The target is the catalytic chain of ferredoxin-thioredoxin reductase from Sargassaceae. The site is a largely hydrophobic helical surface bordered by loops.

Target sequence: MTLKKSESFYDCIKAMQQFAETYAKQTNTFFSLDPSITSIIITGLATYKDRYKVPLCPCRNYHNEEAEIELNYWICPCISMRERKECHCKLFVQPTESYASKSQKISLDTIYKNL

The binder is a nanobody, numbered sequentially rather than by an antibody scheme.

Starting sequence: EVQLLESGGGLVQPGGSLRLSCAASGFIFRFYPMSWVRQAPGKGPEWVSGIDPFLGDTYYADSVQGRFTISRDNSKNTLYLQMNSLRAEDTAVYYCARNKIYHFEDPERRLNYLSRGQGTLVTVSS

The two are predicted to dock like this:
């Protein structure tokens, strides 16, 4: 077994990639100019989704993941993104930000290169 | 620029304990797996322990399992190695390393780090 992750993890990557592209389009936000940031965050979302069945924000430390799932503050898209379009992970970037690309697409090949 | 600065090494008697620290800068620490690699005099590098990002799963070489504990503090950008029940064969320079994501489950990739520090010397001697 040369890769460490199961088929369910790679299914989660595909789901998070599709979610990210759809949500960026819906909110008129864009991915980072640095696609490695986008790739890492999608991978982190997939990691949480595979373990906990929901994509908790990978940029936060949790004392109790199960309690946070029930509260729904930091399941992506988190409360700051839902209410203010503020994604502190920089997955979704407002077009006025200097780090915004013009892209709302990221290929699975790009994500897999960062694995 | 990536910087990794190890500290906490020293001389300790067999059976003793040491805690190593690694201060990281120049990259987003929480996004990367981190590891400890050691090199004894006249020997090749040996992977010691690793810790994944996000969920923080830990991994250990058989030679240190049960004696060493790896941990990280993402708020301080710091990696730690608690070393207990030290033995003479633990004598080495210990390096903090930054790895690609999810490499620790594959023994052949454990030493394929992206960067490492200058090291801190641990000497276990009576």
């Amino acid at each position: 077994m040369t890769l460490k992750k199961s088929e369910s993890f790679y299914d989660c990557i595909k789901a998070m990639q599709q979610f990210a592209e759809t949500y960026a389009k819906q909110t008129n936000t864009f991915f980072s100019l640095d696609p490695s940031i986008t790739s890492i965050i999608i991978t982190g979302l997939a990691t949480y989704k595979d373990r906990y069945k929901v994509p908790l924000c990978p940029c936060r430390n949790y004392h109790n993941e199960e309690a946070e799932i029930e509260l729904n503050y930091w399941i992506c898209p988190c409360i700051s993104m839902r209410e203010r379009k503020e994604c502190h992970c920089k997955l979704f970037v407002q077009p006025t930000e200097s780090y915004a690309s013009k892209s709302q697409k990221i290929s699975l090949d790009t994500i897999y290169k960062n694995l | 620029e990536v910087q990794l600065l190890e500290s906490g090494g020293g001389l300790v008697q067999p059976g003793g304990s040491l805690r190593l620290s690694c201060a990281a800068s120049g990259f987003i620490f929480r996004f990367y797996p981190m590891s400890w690699v050691r090199q004894a005099p006249g020997k090749g590098p040996e992977w010691v322990s690793g810790i994944d990002p996000f969920l923080g799963d830990t991994y250990y070489a058989d030679s240190v399992q049960g004696r060493f504990t790896i941990s990280r503090d993402n708020s301080k950008n710091t990696l730690y190695l608690q070393m207990n029940s030290l033995r003479a064969e633990d004598t080495a320079v210990y390096y903090c390393a930054r790895n690609k994501i999810y490499h620790f489950e594959d023994p052949e990739r454990r030493l394929n780090y992206l960067s490492r520090g200058q090291g801190t010397l641990v000497t276990v001697s009576s």

Every structure and outcome here is computed, not measured in a lab. Each round mutates the parent, meaning the best binder so far.

Would you expect D57→Y + E105→D to destabilise the complex? Yes, it is predicted to be greatly destabilised. In the parent, D57 in CDR2 forms a salt bridge with target R51, and E105 in CDR3 rests against target K4. Tyrosine removes the first charge and aspartate shortens the reach of the second. Either could matter, but the variant has no reliable pose to inspect.

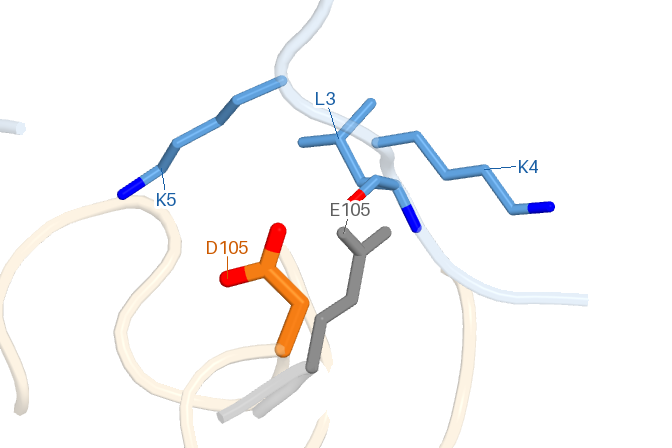
E105→D beside target L3, K4 and K5, with the old side chain gray, the new one orange and the target blue. These views use one predicted model apiece and draw its polar contacts as dashes; the discussion ignores those that don't recur across predictions.

Is R30→S + F54→S a gain or a loss for binding? A large predicted loss. R30 in CDR1 hydrogen-bonds to the backbone of target C59, while F54 in CDR2 covers target G44 and P58. Serine is probably too short for either job, and the variant cannot be placed with confidence.

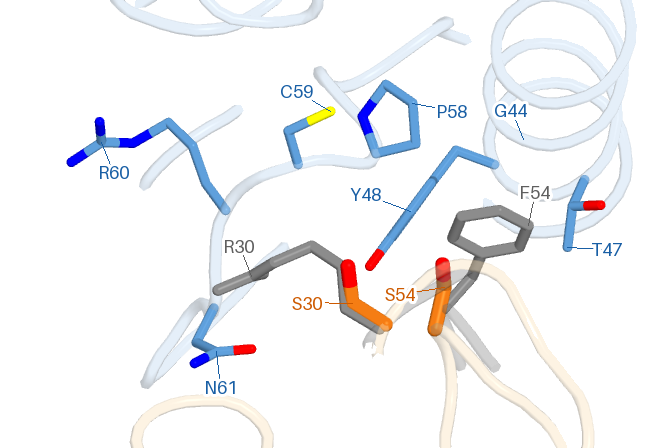
R30→S + F54→S laid onto the parent's pose, near target G44, P58 and C59.

In which direction does F31→L + P33→A push binding? Upward, by prediction, making this the new parent. In CDR1, leucine keeps phenylalanine's hydrophobic contacts with target I40 and I41 but gives up C59. Position 33 has no steady contact before or after, and binder D57 loses its salt bridge to target R51. These contacts do not explain the gain.

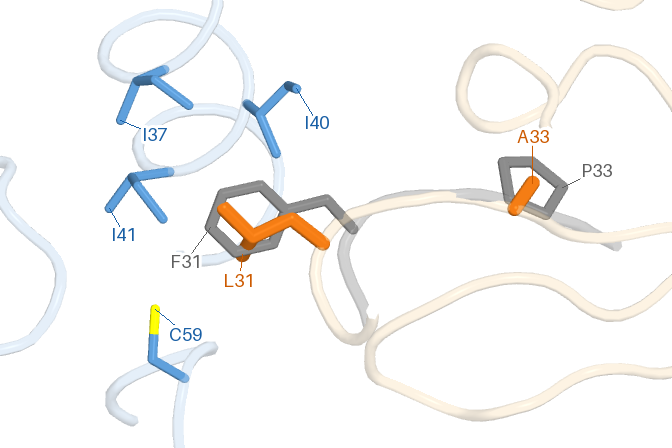
F31→L + P33→A with target I37, I40, I41 and C59.

Does R30→W + L55→F do anything to binding at all? Yes, it sharply weakens predicted binding. The parent's R30 bonds to the backbone of target C59, and L55 in CDR2 fits against target T47, Y48 and R51. Rigid aromatic rings may fit these places poorly, though no dependable pose emerges to confirm it.

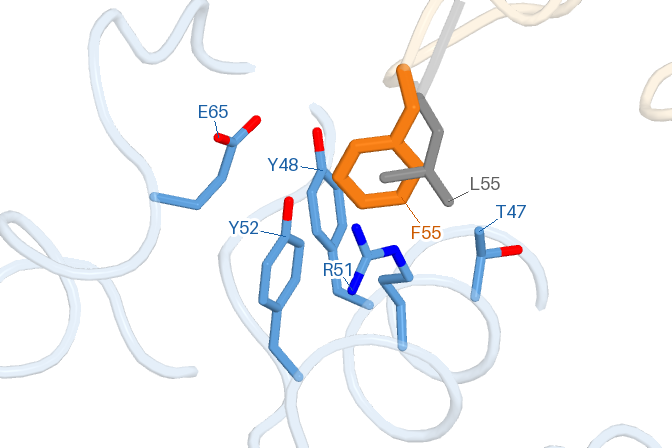
L55→F laid onto the parent's pose, near target T47, Y48 and R51.

Is Y59→D + H103→M likely to strengthen binding? No, it is predicted to weaken it. Binder position 59 in CDR2 has no steady contact either way, and methionine in CDR3 loses histidine's faint touch on target L115. Nearby, binder I101 leaves target L115 for I40, binder K100 meets L115, and E105 loses a salt bridge to target K5. The cost may lie in this CDR3 rearrangement.

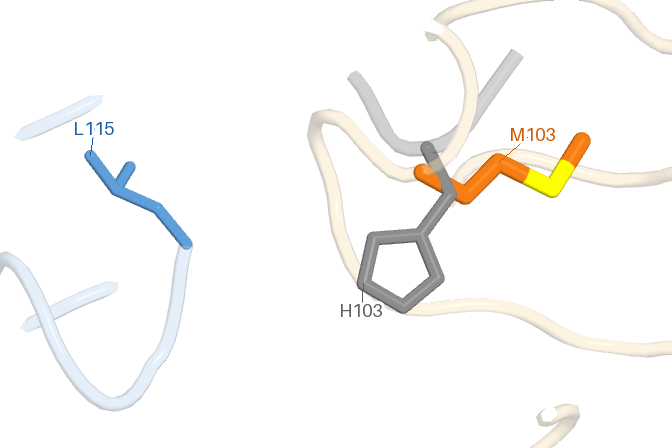
H103→M beside target L115.

Would you expect F54→I + D106→Q to destabilise the complex? Yes, the modelled complex is less stable. Isoleucine keeps target G44 and Y48 but trades P58 for T47. In CDR3, D106 grazes target K4, whereas glutamine lies against T2. Among other shifts, binder L31 loses target I41 and binder L55 loses target Y48. A flat ring may suit the surface over G44 better than a branched chain, though neither mutation is tested alone.

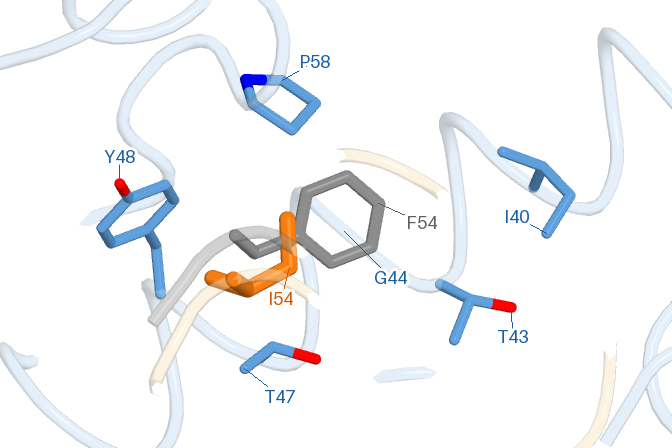
F54→I among target G44, T47, Y48 and P58.

In your view, is R30→F + L31→I a gain or a loss? A heavy loss in predicted binding, with no trustworthy pose. Phenylalanine's side chain cannot replace arginine's hydrogen bond to the backbone of target C59. Isoleucine branches closer to the main chain than leucine, which might also disturb the fit against target I40 and I41.

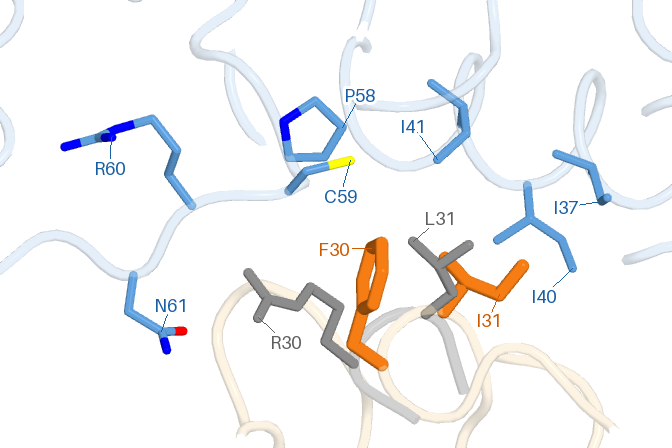
R30→F + L31→I near target I40, I41 and P58 through N61.

Which way does H103→F + E105→D push binding? Downward, as computed. Position 103 only brushes target L115 with either ring. E105 lies along target K5 and forms a salt bridge with it, whereas aspartate hardly reaches that lysine. The charge is unchanged, so the shorter side chain is a plausible cause.

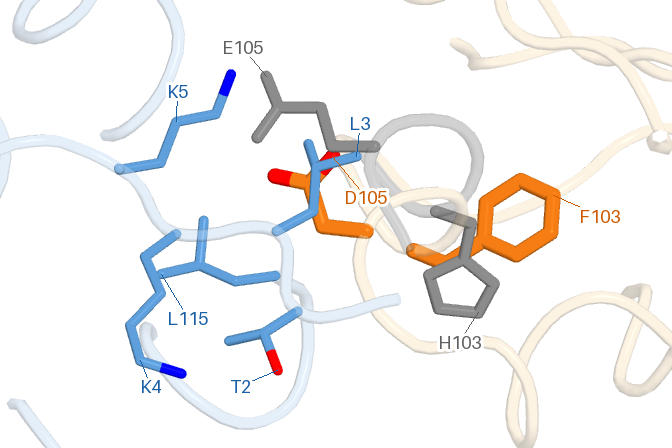
H103→F + E105→D with target K4, K5 and L115.

Does P53→Q + I101→P do anything to binding? Yes, it strengthens predicted binding, and both mutations carry forward. In CDR2, glutamine just reaches target I40, where proline has no steady contact. In CDR3, the new proline keeps target T43 and exchanges L115 for I40. Binder R30, L31 and F54 gain target Y48, C59 and T43 respectively, although E105 packs less against target K5. Proline may stiffen CDR3 in a shape that seats the binder better, but the credit belongs to the pair.

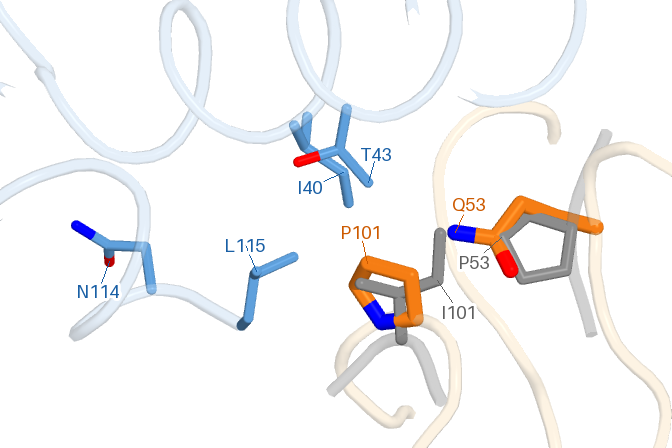
P53→Q + I101→P with target I40, T43, N114 and L115.

Is R30→H + Y113→F likely to strengthen binding? No, weaker binding is expected. R30 now hydrogen-bonds to target Y48 and N61 and to the backbone of P58 and R60, while resting on P58 and C59. Histidine retains only the packing against C59. Binder F54 gains target I40, and binder position 113 in CDR3 has no steady contact either way, so the lost hydrogen bonds are the likelier explanation.

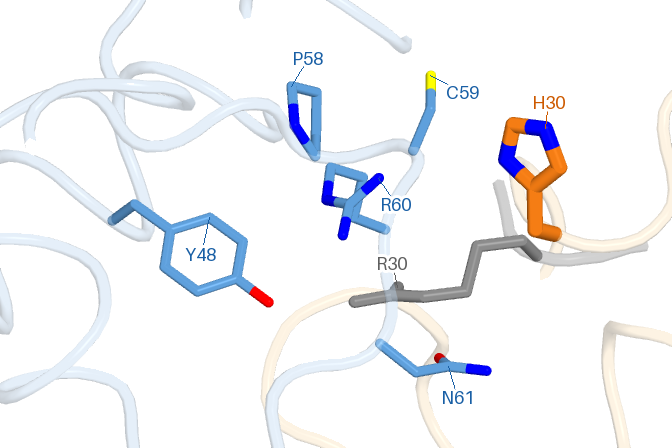
R30→H beside target Y48 and P58 through N61.

Would you expect Q53→W + Y102→N to destabilise the complex? Yes, severely, in the prediction. Y102 in CDR3 nestles among target K5, F9, T43 and T47 and hydrogen-bonds to T47. Small, polar asparagine probably cannot fill that space, and tryptophan may crowd a spot where Q53 only skims target I40. Without a credible pose, both ideas remain inferences.

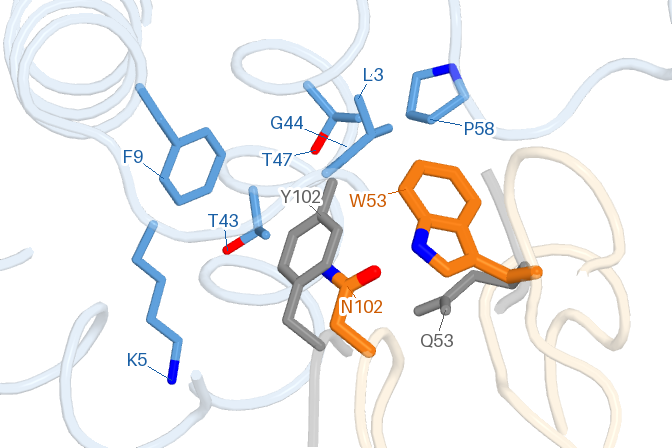
Q53→W + Y102→N near target K5, F9, T43, T47 and P58.

Is Y102→W + H103→Y a gain or a loss for binding? A large computed loss, leaving the pose uncertain. Tryptophan is still aromatic, but may be too bulky for tyrosine's niche by target F9 and T43. H103 has only a glancing contact with target L115, though its replacement could contribute too.

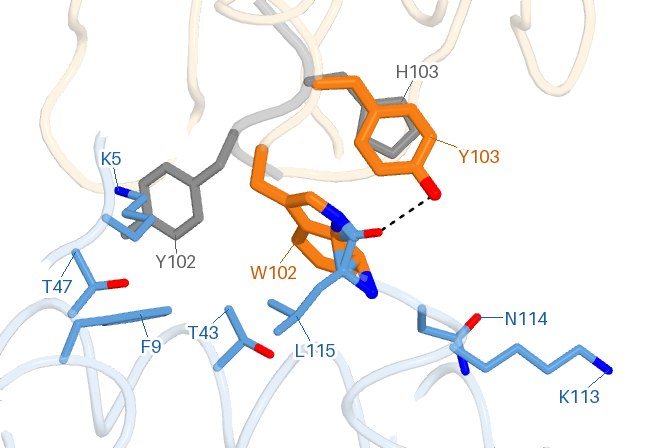
Y102→W + H103→Y with target K5, F9, T43, T47 and L115.

In which direction does R30→Y + K100→S push binding? Steeply downward in the prediction, with no reliable placement. Tyrosine is unlikely to reproduce arginine's bonds to the target loop from P58 to N61. In CDR3, K100 bonds to the backbone of target K113 and lies against N114 and L115, probably beyond serine's reach.

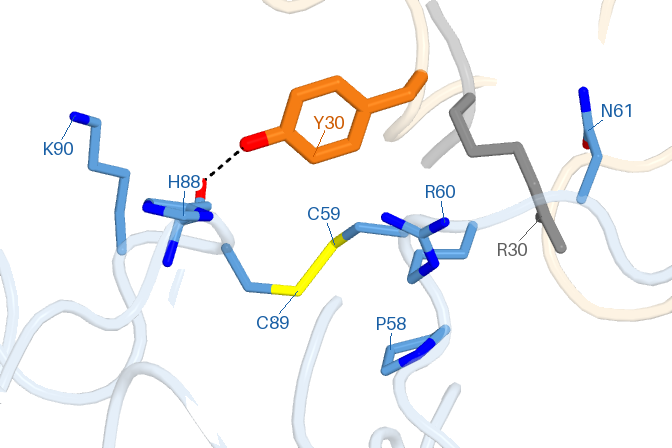
R30→Y near target P58 through N61, C89 and K90.

Does Y102→F + H103→E affect binding at all? Yes, modelled binding strengthens, and this variant becomes the parent. Lacking the hydroxyl, F102 loses target T47 but keeps K5, F9 and T43 and adds L3 and L115. E103 gives up histidine's light touch on target L115, and binder K100 loses its bond to target K113. A nonpolar ring plausibly suits these hydrophobic neighbours better, though glutamate's share cannot be separated.

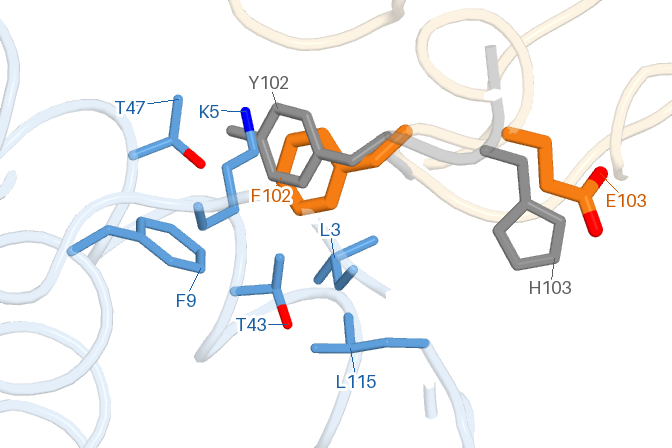
Y102→F + H103→E among target L3, K5, F9, T43, T47 and L115.

Is R30→H + Y32→F likely to strengthen binding? No, the prediction is weaker binding. Histidine touches target C59 and bonds to its backbone, but lacks arginine's wider network. In CDR1, F32 keeps tyrosine's contact with target I40 and adds I37, while binder I28 gains target K90. The extra packing apparently fails to make up for the lost bonds.

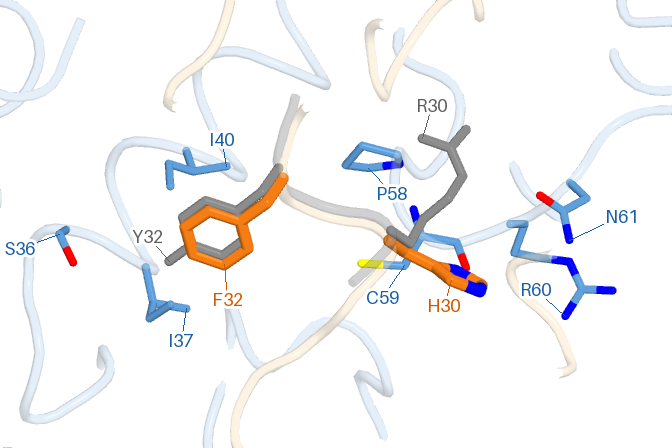
R30→H + Y32→F with target I37, I40 and P58 through N61.

Would you expect R30→L + P101→A to destabilise the complex? Yes, predicted stability falls steeply, and no convincing pose remains. Leucine's side chain offers no hydrogen bonds to target Y48 or the loop that R30 engages. Alanine removes the proline ring that sits on target I40 and T43, and may also loosen CDR3.

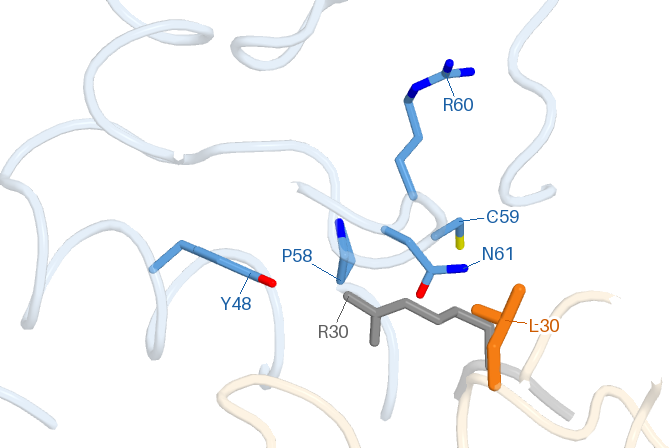
R30→L beside target Y48 and P58 through N61.

Would you call R30→G + F54→H a gain or a loss? A major loss for predicted binding. Glycine removes arginine's side chain altogether. F54 spreads over target I40, T43, G44, T47 and P58, a patch that probably suits the smaller, more polar histidine less well. The variant's pose is too uncertain to apportion the damage.

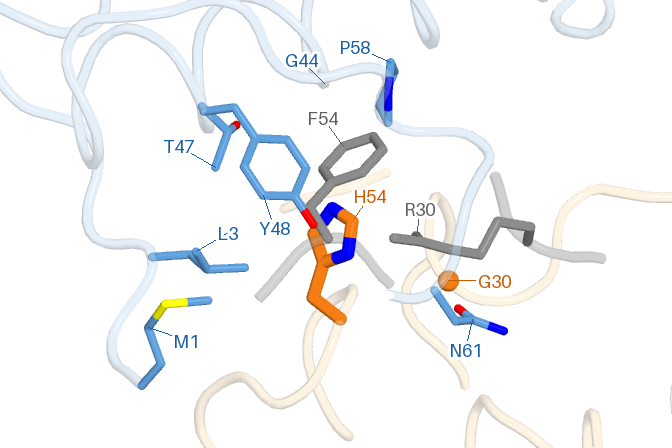
R30→G + F54→H near target G44, T47, Y48, P58 and N61.

The best design overall carries F31→L + P33→A + P53→Q + I101→P + Y102→F + H103→E. It is predicted to bind far better than the start, with a confidently modelled interface.

Final sequence: EVQLLESGGGLVQPGGSLRLSCAASGFIFRLYAMSWVRQAPGKGPEWVSGIDQFLGDTYYADSVQGRFTISRDNSKNTLYLQMNSLRAEDTAVYYCARNKPFEFEDPERRLNYLSRGQGTLVTVSS

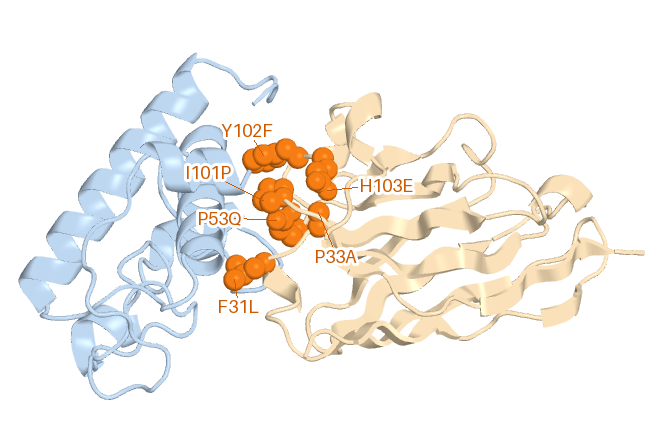
The whole final complex, with the target pale blue, the binder pale orange and the side chains that differ from the start as orange spheres.

Against this target, the predictions favour arginine at binder position 30, long enough and rich enough in hydrogen-bond donors to engage target Y48 and the P58 to N61 loop. Every variant that replaces it fares worse, although each carries a second mutation.

They also favour close hydrophobic cover of the target helix from I40 to R51, supplied by binder L31, Y32, F54, L55 and P101, with F102 tucked among target L3, F9, T43 and L115. At the rim, glutamate at binder position 105 has the reach for a salt bridge with target K5. Binder A33, Q53 and E103 arrive in improving pairs but make little or no contact, so their own value is unknown.

As far as paired mutations can show, the predictions argue against replacing R30, putting small, polar or branched side chains at 54, shortening E105, or giving position 102 a small polar residue or a bulkier ring.